A methionine lies at the middle of a helical patch on this target, with an isoleucine, a proline and a tyrosine nearby and charged side chains around the rim. The target is a polymerase beta nucleotidyltransferase domain-containing protein from Caldisericota, possibly a single domain of it, and the binder is a 70-residue minibinder. Every structure and effect on binding described here comes from calculation, not experiment.

Target sequence: MYKIVKDKIQRQKEYIEKAKVYIINLSKRIDIIEAFVIGSVSRGDFNDASDIDVVIIAKKLPKHPIERMKLLYENIPPLIEPKAYTEEEFQRLLKKQNPIAEETVKIGIKIYPTF

Starting binder: SKEMDRFRKDAVDFLHELKGVPKEQLRPALEKVIANLRKIRGEFDSEDDFYAEIMEVFLKRAKRIAAANQ

The two are predicted to dock like this:
């Protein structure tokens, strides 16, 4: 039991590190304000097949949805599922009590900025 | 419209390149997504919000198709 919990915590750290690598590379192309891991990885109830859900808040993003998706999916590692918003878009989602925005502020694990 | 036709082409091309799903499987899936989301078109504040939701749902369907093709 104790060893299984320790192994899960180590696996969570490994998934968080994968998300950090993705964010470091993305930050070379766009101005990221903050980034978070959410979903099953942040809760700790993931498995080997789970997505790594990443929320990105950036200064500027393409307005066109296909162009934004192309930007986020360029050279993307396996399992990473990114969603990106400008600060204005994210604040609007918070005001509307959007589930993704609320999850981000309540249980998001911040992975950007780093030290 | 011409704008929607360009969106269809660009969306299919993108997911074909990203997920390796044949375009003949992607086109019917996209039409089903568009038809379903048109039923609630009034819930979207803008055309960009509407197109963005189409892409999110289409991506989820393309992932399932890719997995089924393996």

At the start, the binder's first helix lays F7, F14 and L18 against target I66, M69, K70 and Y73. Its third helix brings A52, M55 and L59 to target P65, I66, M69 and Y73. Binder D45, in a loop, forms a salt bridge with target K96, and binder K63 pairs with target D51 and E81. Each mutant is made from the running best and compared with it. Substitutions always refer to binder positions.

Problem: What follows from F to Q at position 7, F to L at 14, L to Y at 18 and A to V at 52?

Solution: A large predicted loss. The original side chains cover target P65, I66, M69, K70 and Y73, whereas the mutant has no reliable placement. Removing two aromatic rings from that surface may be costly, but the four changes cannot be separated.

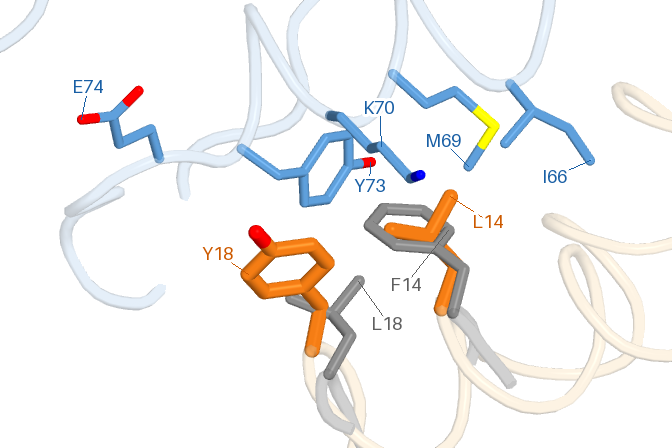
F to L at position 14 and L to Y at 18 beside target M69, K70 and Y73, with old side chains gray, new ones orange and target residues blue. The close-ups each come from a single predicted structure, whose polar contacts are dashed; only those that persist from model to model count as bonds in the text.

Problem: How does the binder fare with D to E at position 10, D to G at 45, Y to A at 51 and E to K at 56?

Solution: The calculation disfavors it. Binder A51 rests against target P65 and E10 still only grazes target I66, but G45 gives up the salt bridge to target K96. Position 56, previously near target K83, now carries a like charge and makes no lasting contact. Both charge changes plausibly contribute.

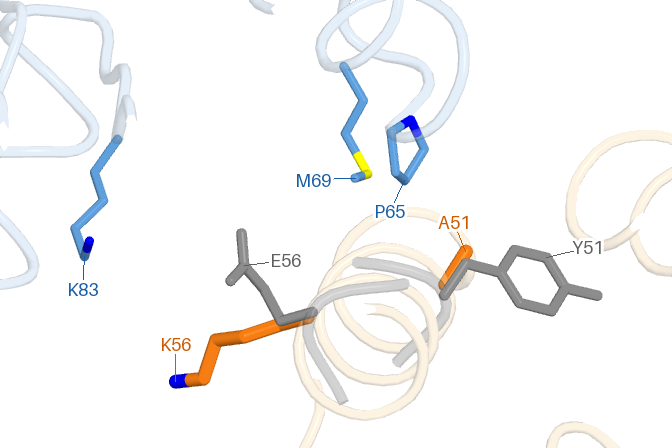
Y to A at position 51 and E to K at 56, with target P65, M69 and K83.

Problem: What is the effect of D to I at position 10 with A to I at 52?

Solution: The pair is expected to hurt greatly, and the complex cannot be modelled with confidence. Alanine 52 sits against target P65, where a branched side chain may fit poorly, though position 10 could share the blame.

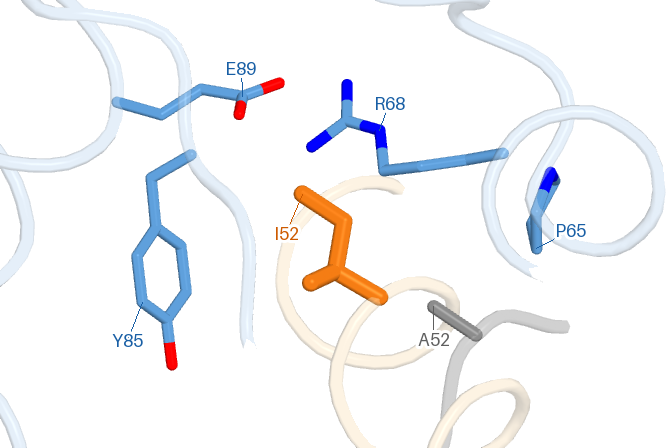
A to I at position 52 near target P65, R68, Y85 and E89.

Problem: What happens with A to F at position 52 and M to Y at 55, both in the third helix?

Solution: This mutant is predicted to bind more weakly. Binder F52 touches target R68 as well as P65, Y55 stays on target I66 and M69, and binder R6 gains a salt bridge to target E67. The added contacts do not explain the loss.

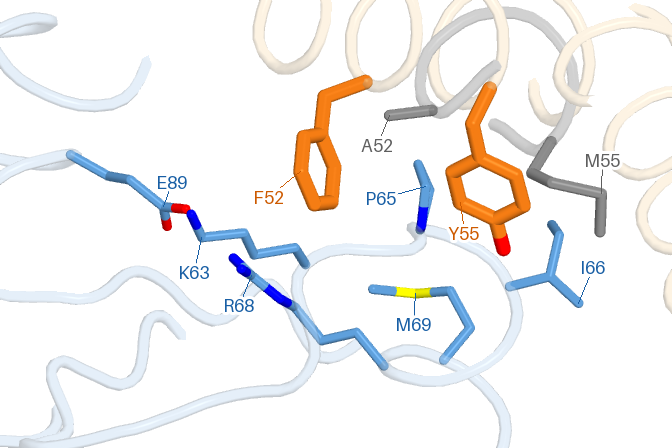
M to Y at position 55 and A to F at 52, with target P65, I66, R68 and M69.

Problem: How do F to H at position 14 and E to M at 56 compare with the running best?

Solution: They are far inferior by the score, and no dependable binding arrangement emerges. Binder F14 covers target M69 and K70, which a smaller, more polar ring may do less well. The acid near target K83 is also gone.

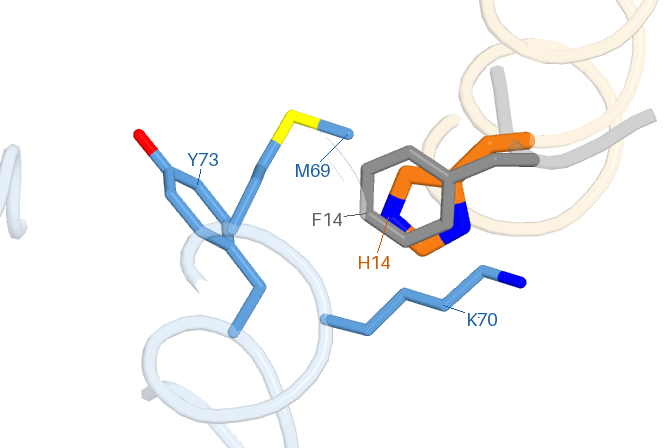
F to H at position 14 beside target M69, K70 and Y73.

Problem: What comes of E to D at position 56 and L to N at 59?

Solution: A predicted gain, making this the running best. Glutamate 56 only brushed target K83, while the shorter aspartate forms a salt bridge with it. Leucine 59 offered nonpolar contact to target M69 and Y73; asparagine keeps M69 and hydrogen-bonds to Y73 and E81. Polar groups seem to suit this edge of the patch, though neither substitution is tested alone.

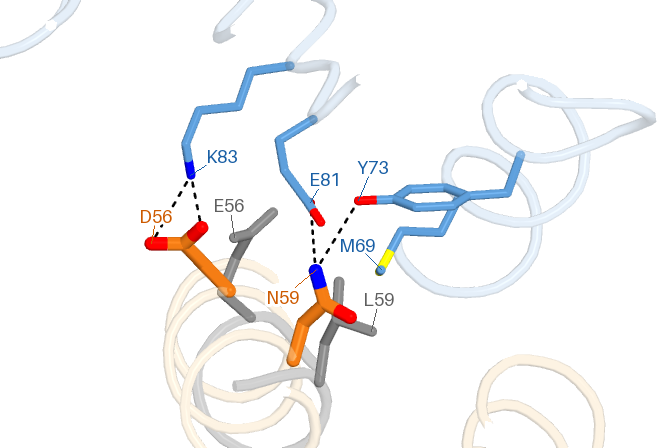
L to N at position 59 and E to D at 56, with target M69, Y73, E81 and K83.

Problem: What results from L to F at position 15, K to S at 19, D to L at 48 and Y to M at 51?

Solution: The calculation favors the set, and all four are carried forward. Binder F15 reaches target M69, which leucine did not. L48 settles against target H64 and M51 against target P65, where their predecessors made only glancing contacts. S19 loses a faint touch on target E81. Broader nonpolar coverage is the likely benefit.

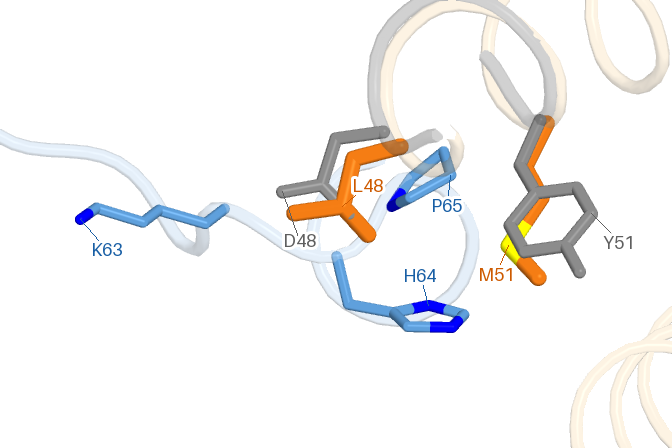
D to L at position 48 and Y to M at 51 near target K63, H64 and P65.

Problem: What about L to M at position 48, A to S at 52, M to Y at 55 and D to Q at 56?

Solution: The mutant is predicted to bind much more weakly. The first three keep their partners, but neutral Q56 cannot form the salt bridge to target K83. Binder F15 also leaves target M69, and N59 loses its hydrogen bond to target Y73, suggesting that the disturbance spreads.

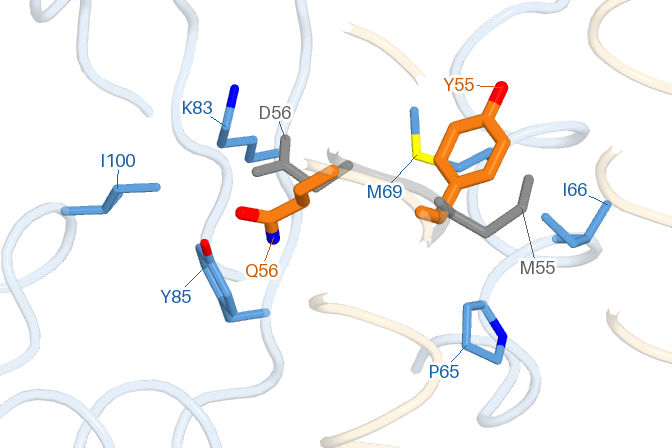
M to Y at position 55 and D to Q at 56, with target I66, M69, K83 and Y85.

Problem: What is the effect of K to E at position 32, N to D at 36 and E to Q at 43, in the second helix, with F to M at 58, in the third?

Solution: These are expected to help, and the mutant becomes the running best. None holds a contact with the target before or after, so contacts offer no explanation. A more negative binder or altered internal packing might be responsible.

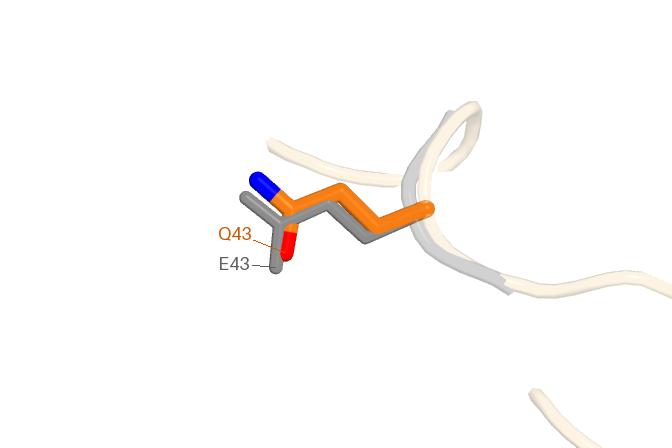
E to Q at position 43, with no target residue close enough to draw.

Problem: How does the binder respond to F to E at position 15, A to V at 52, M to W at 55 and K to R at 63?

Solution: With a large predicted loss. Binder E15 abandons target M69, and the binder shifts: V52 moves to target L93, and W55 trades target I66 and M69 for P65 and R68. R63 keeps only the salt bridge to target D51, and binder L18, D45 and L48 lose their partners. Extra bulk may be displacing the third helix.

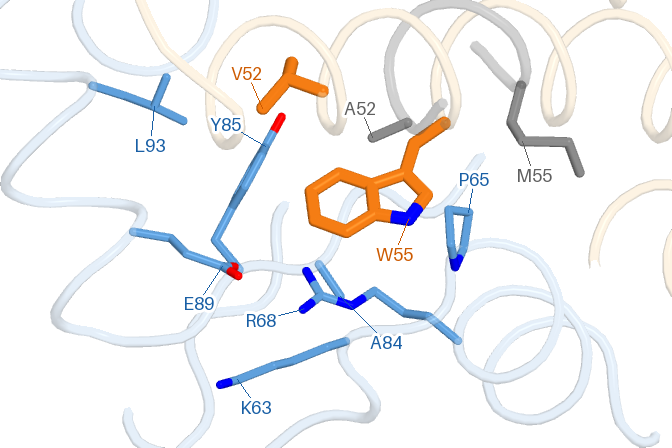
M to W at position 55 and A to V at 52, with target P65, R68 and L93.

Problem: What follows from D to E at position 10, A to M at 11, F to K at 14 and D to E at 45?

Solution: The calculation strongly disfavors them and finds no trustworthy placement. Binder F14 spans target M69, K70 and Y73, so lysine would put a positive charge on a largely nonpolar surface beside another lysine. That is a plausible cause, though not an isolated one.

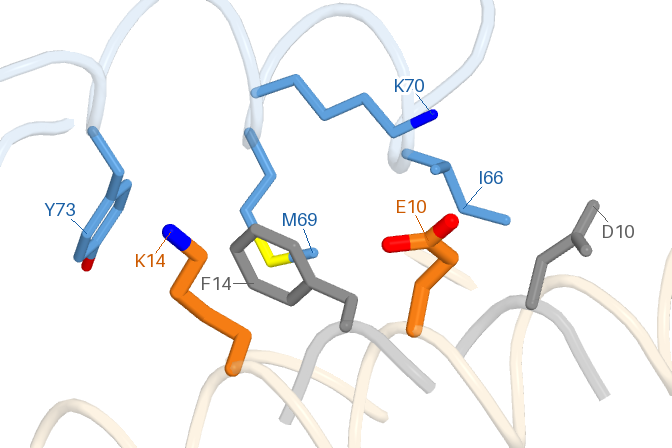
F to K at position 14 and D to E at 10, with target I66, M69, K70 and Y73.

Problem: What comes of A to D at position 11, F to H at 15, L to P at 18 and K to R at 63?

Solution: This combination is expected to hurt badly, and its docking is uncertain. Binder F15 and L18 had supplied nonpolar contact to target M69 and Y73. Proline may also distort the first helix, while D11 would bring a charge near target I66.

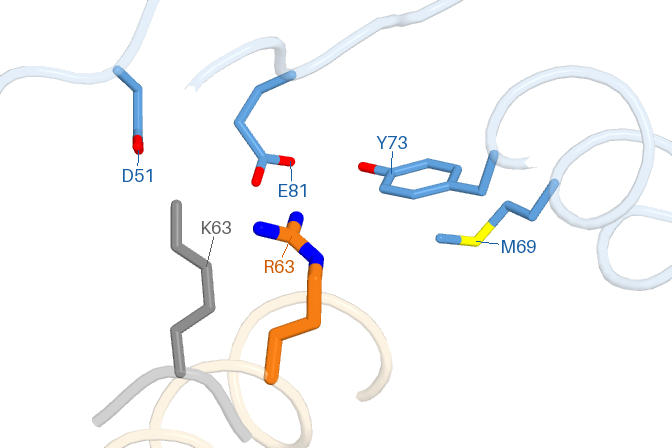
K to R at position 63, laid onto the earlier design's pose, with target D51, Y73 and E81.

Problem: How do L to A at position 18, A to S at 52, D to S at 56 and N to R at 59 fare?

Solution: By the score they are much inferior. Binder A18 scarcely reaches target Y73, and S56 drops the salt bridge to target K83. S52 stays on target P65. R59 bonds to target Y73, E81 and the P82 backbone, but brings positive charge close to K83. Its new bonds apparently cannot offset the rest.

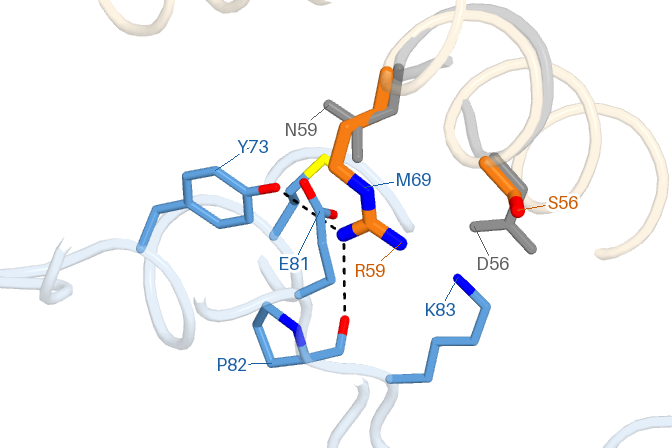
N to R at position 59 and D to S at 56, with target Y73, E81, P82 and K83.

Problem: What happens with L to I at position 18, A to Q at 52, N to L at 59 and K to N at 63?

Solution: Much weaker binding is predicted. Binder I18 and Q52 retain their partners, but L59 lies against target Y73 and E81 without hydrogen bonds, and N63 loses the salt bridges to target D51 and E81. Leaving those acids unpartnered probably matters.

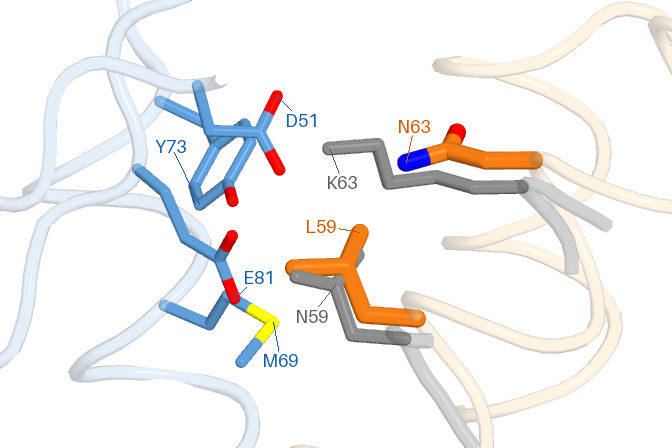
N to L at position 59 and K to N at 63, with target D51, Y73 and E81.

Problem: What results from D to Q at position 10, F to Y at 15, L to Q at 18 and D to H at 45?

Solution: The predicted loss is large. Binder Q10 gains contact with target I66, but Y15 only skims target M69, Q18 offers target Y73 a more polar neighbour, and H45 forfeits the salt bridge to target K96. These costs may add up.

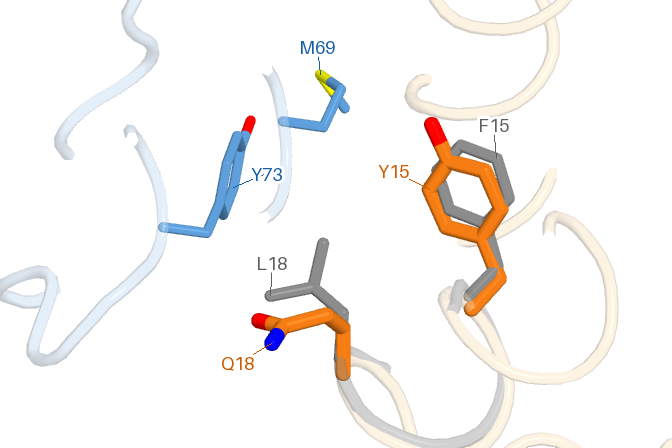
L to Q at position 18 and F to Y at 15 beside target M69 and Y73.

Problem: What is the effect of F to M at position 7, F to K at 14, F to L at 15 and A to V at 52?

Solution: The mutant is heavily disfavored by the calculation and cannot be placed reliably. All three phenylalanines covering target I66, M69, K70 and Y73 disappear together, which likely removes much of the first helix's grip.

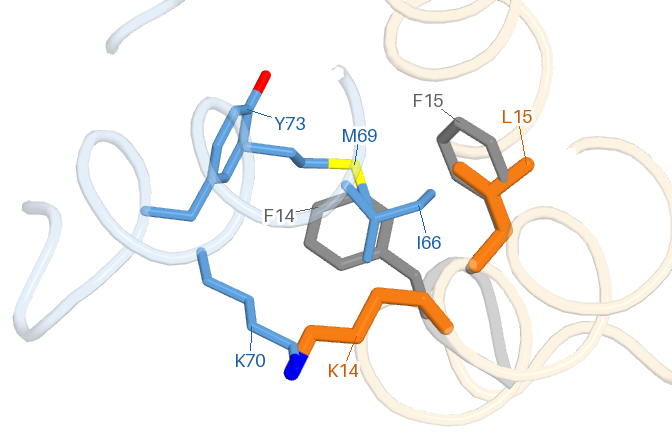
F to K at position 14 and F to L at 15, with target I66, M69, K70 and Y73.

Problem: What about D to A at position 10, D to V at 45, A to R at 52 and N to F at 59?

Solution: They are expected to hurt severely. Binder R52 pairs with target E89 but approaches the like charges of target R68 and R92. V45 touches target K96 without a salt bridge, and F59 lacks asparagine's hydrogen bonds. The binder shifts, perhaps to accommodate the arginine, and its F14 and L18 leave target Y73.

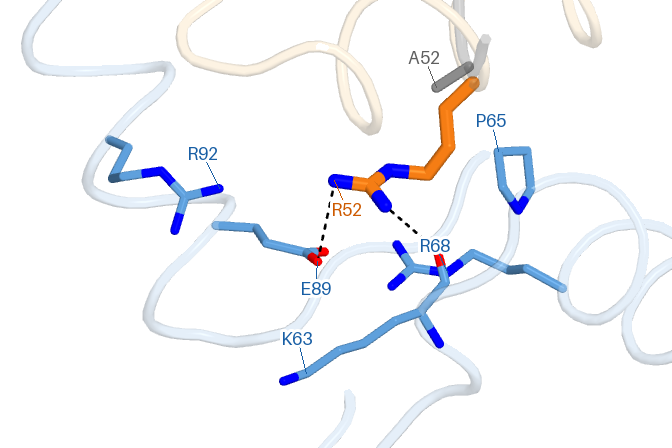
A to R at position 52, with target P65, R68, E89 and R92.

Problem: How does the binder fare with F to L at position 14, A to S at 52, D to K at 56 and K to R at 63?

Solution: It is inferior by the score. Binder S52 stays on target P65 and R63 keeps both salt bridges. However, L14 no longer reaches target Y73, and K56 loses the pairing with target K83, the two likeliest costs.

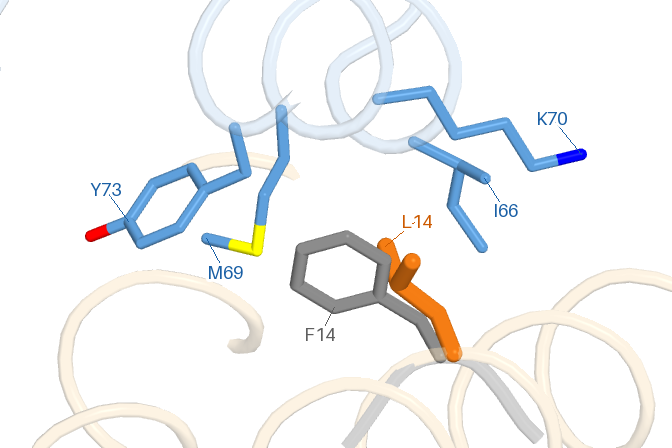
F to L at position 14 beside target I66, M69, K70 and Y73.

The best design overall combines the three accepted sets of substitutions, at positions 56 and 59, at 15, 19, 48 and 51, and at 32, 36, 43 and 58. It is predicted to bind far more tightly than the start, with a confidently modelled interface.

Final binder: SKEMDRFRKDAVDFFHELSGVPKEQLRPALEEVIADLRKIRGQFDSELDFMAEIMDVMNKRAKRIAAANQ

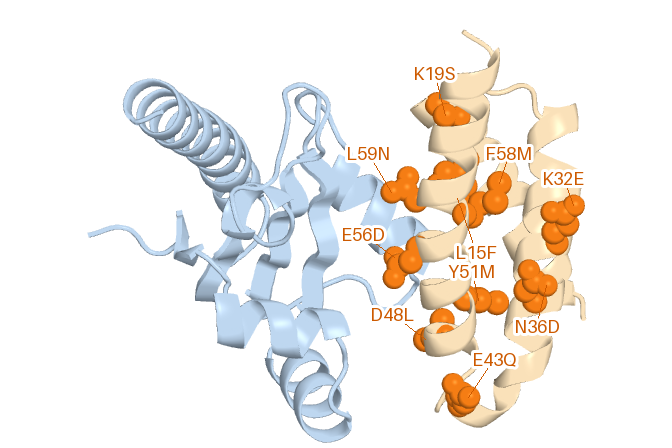
The whole final complex, with the target pale blue, the binder pale orange and side chains that differ from the start as orange spheres.

Because substitutions come in groups, the preference at any one position is an inference. The predictions favor a nonpolar centre: binder F7, F14, F15, L18 and M55 over target I66, M69, K70 and Y73, extended by binder L48 and M51 at target H64 and P65. They favor a small alanine at position 52, since every mutant replacing it fares worse.

Around the rim, they favor matched polar partners: binder D45 for target K96, D56 for target K83, N59 for target Y73 and E81, and K63 for target D51 and E81. They argue against polar or charged replacements at binder positions 14, 15 and 18, large rings at 55, positive charge near target K83, and giving up the rim's salt bridges and hydrogen bonds for mere contact.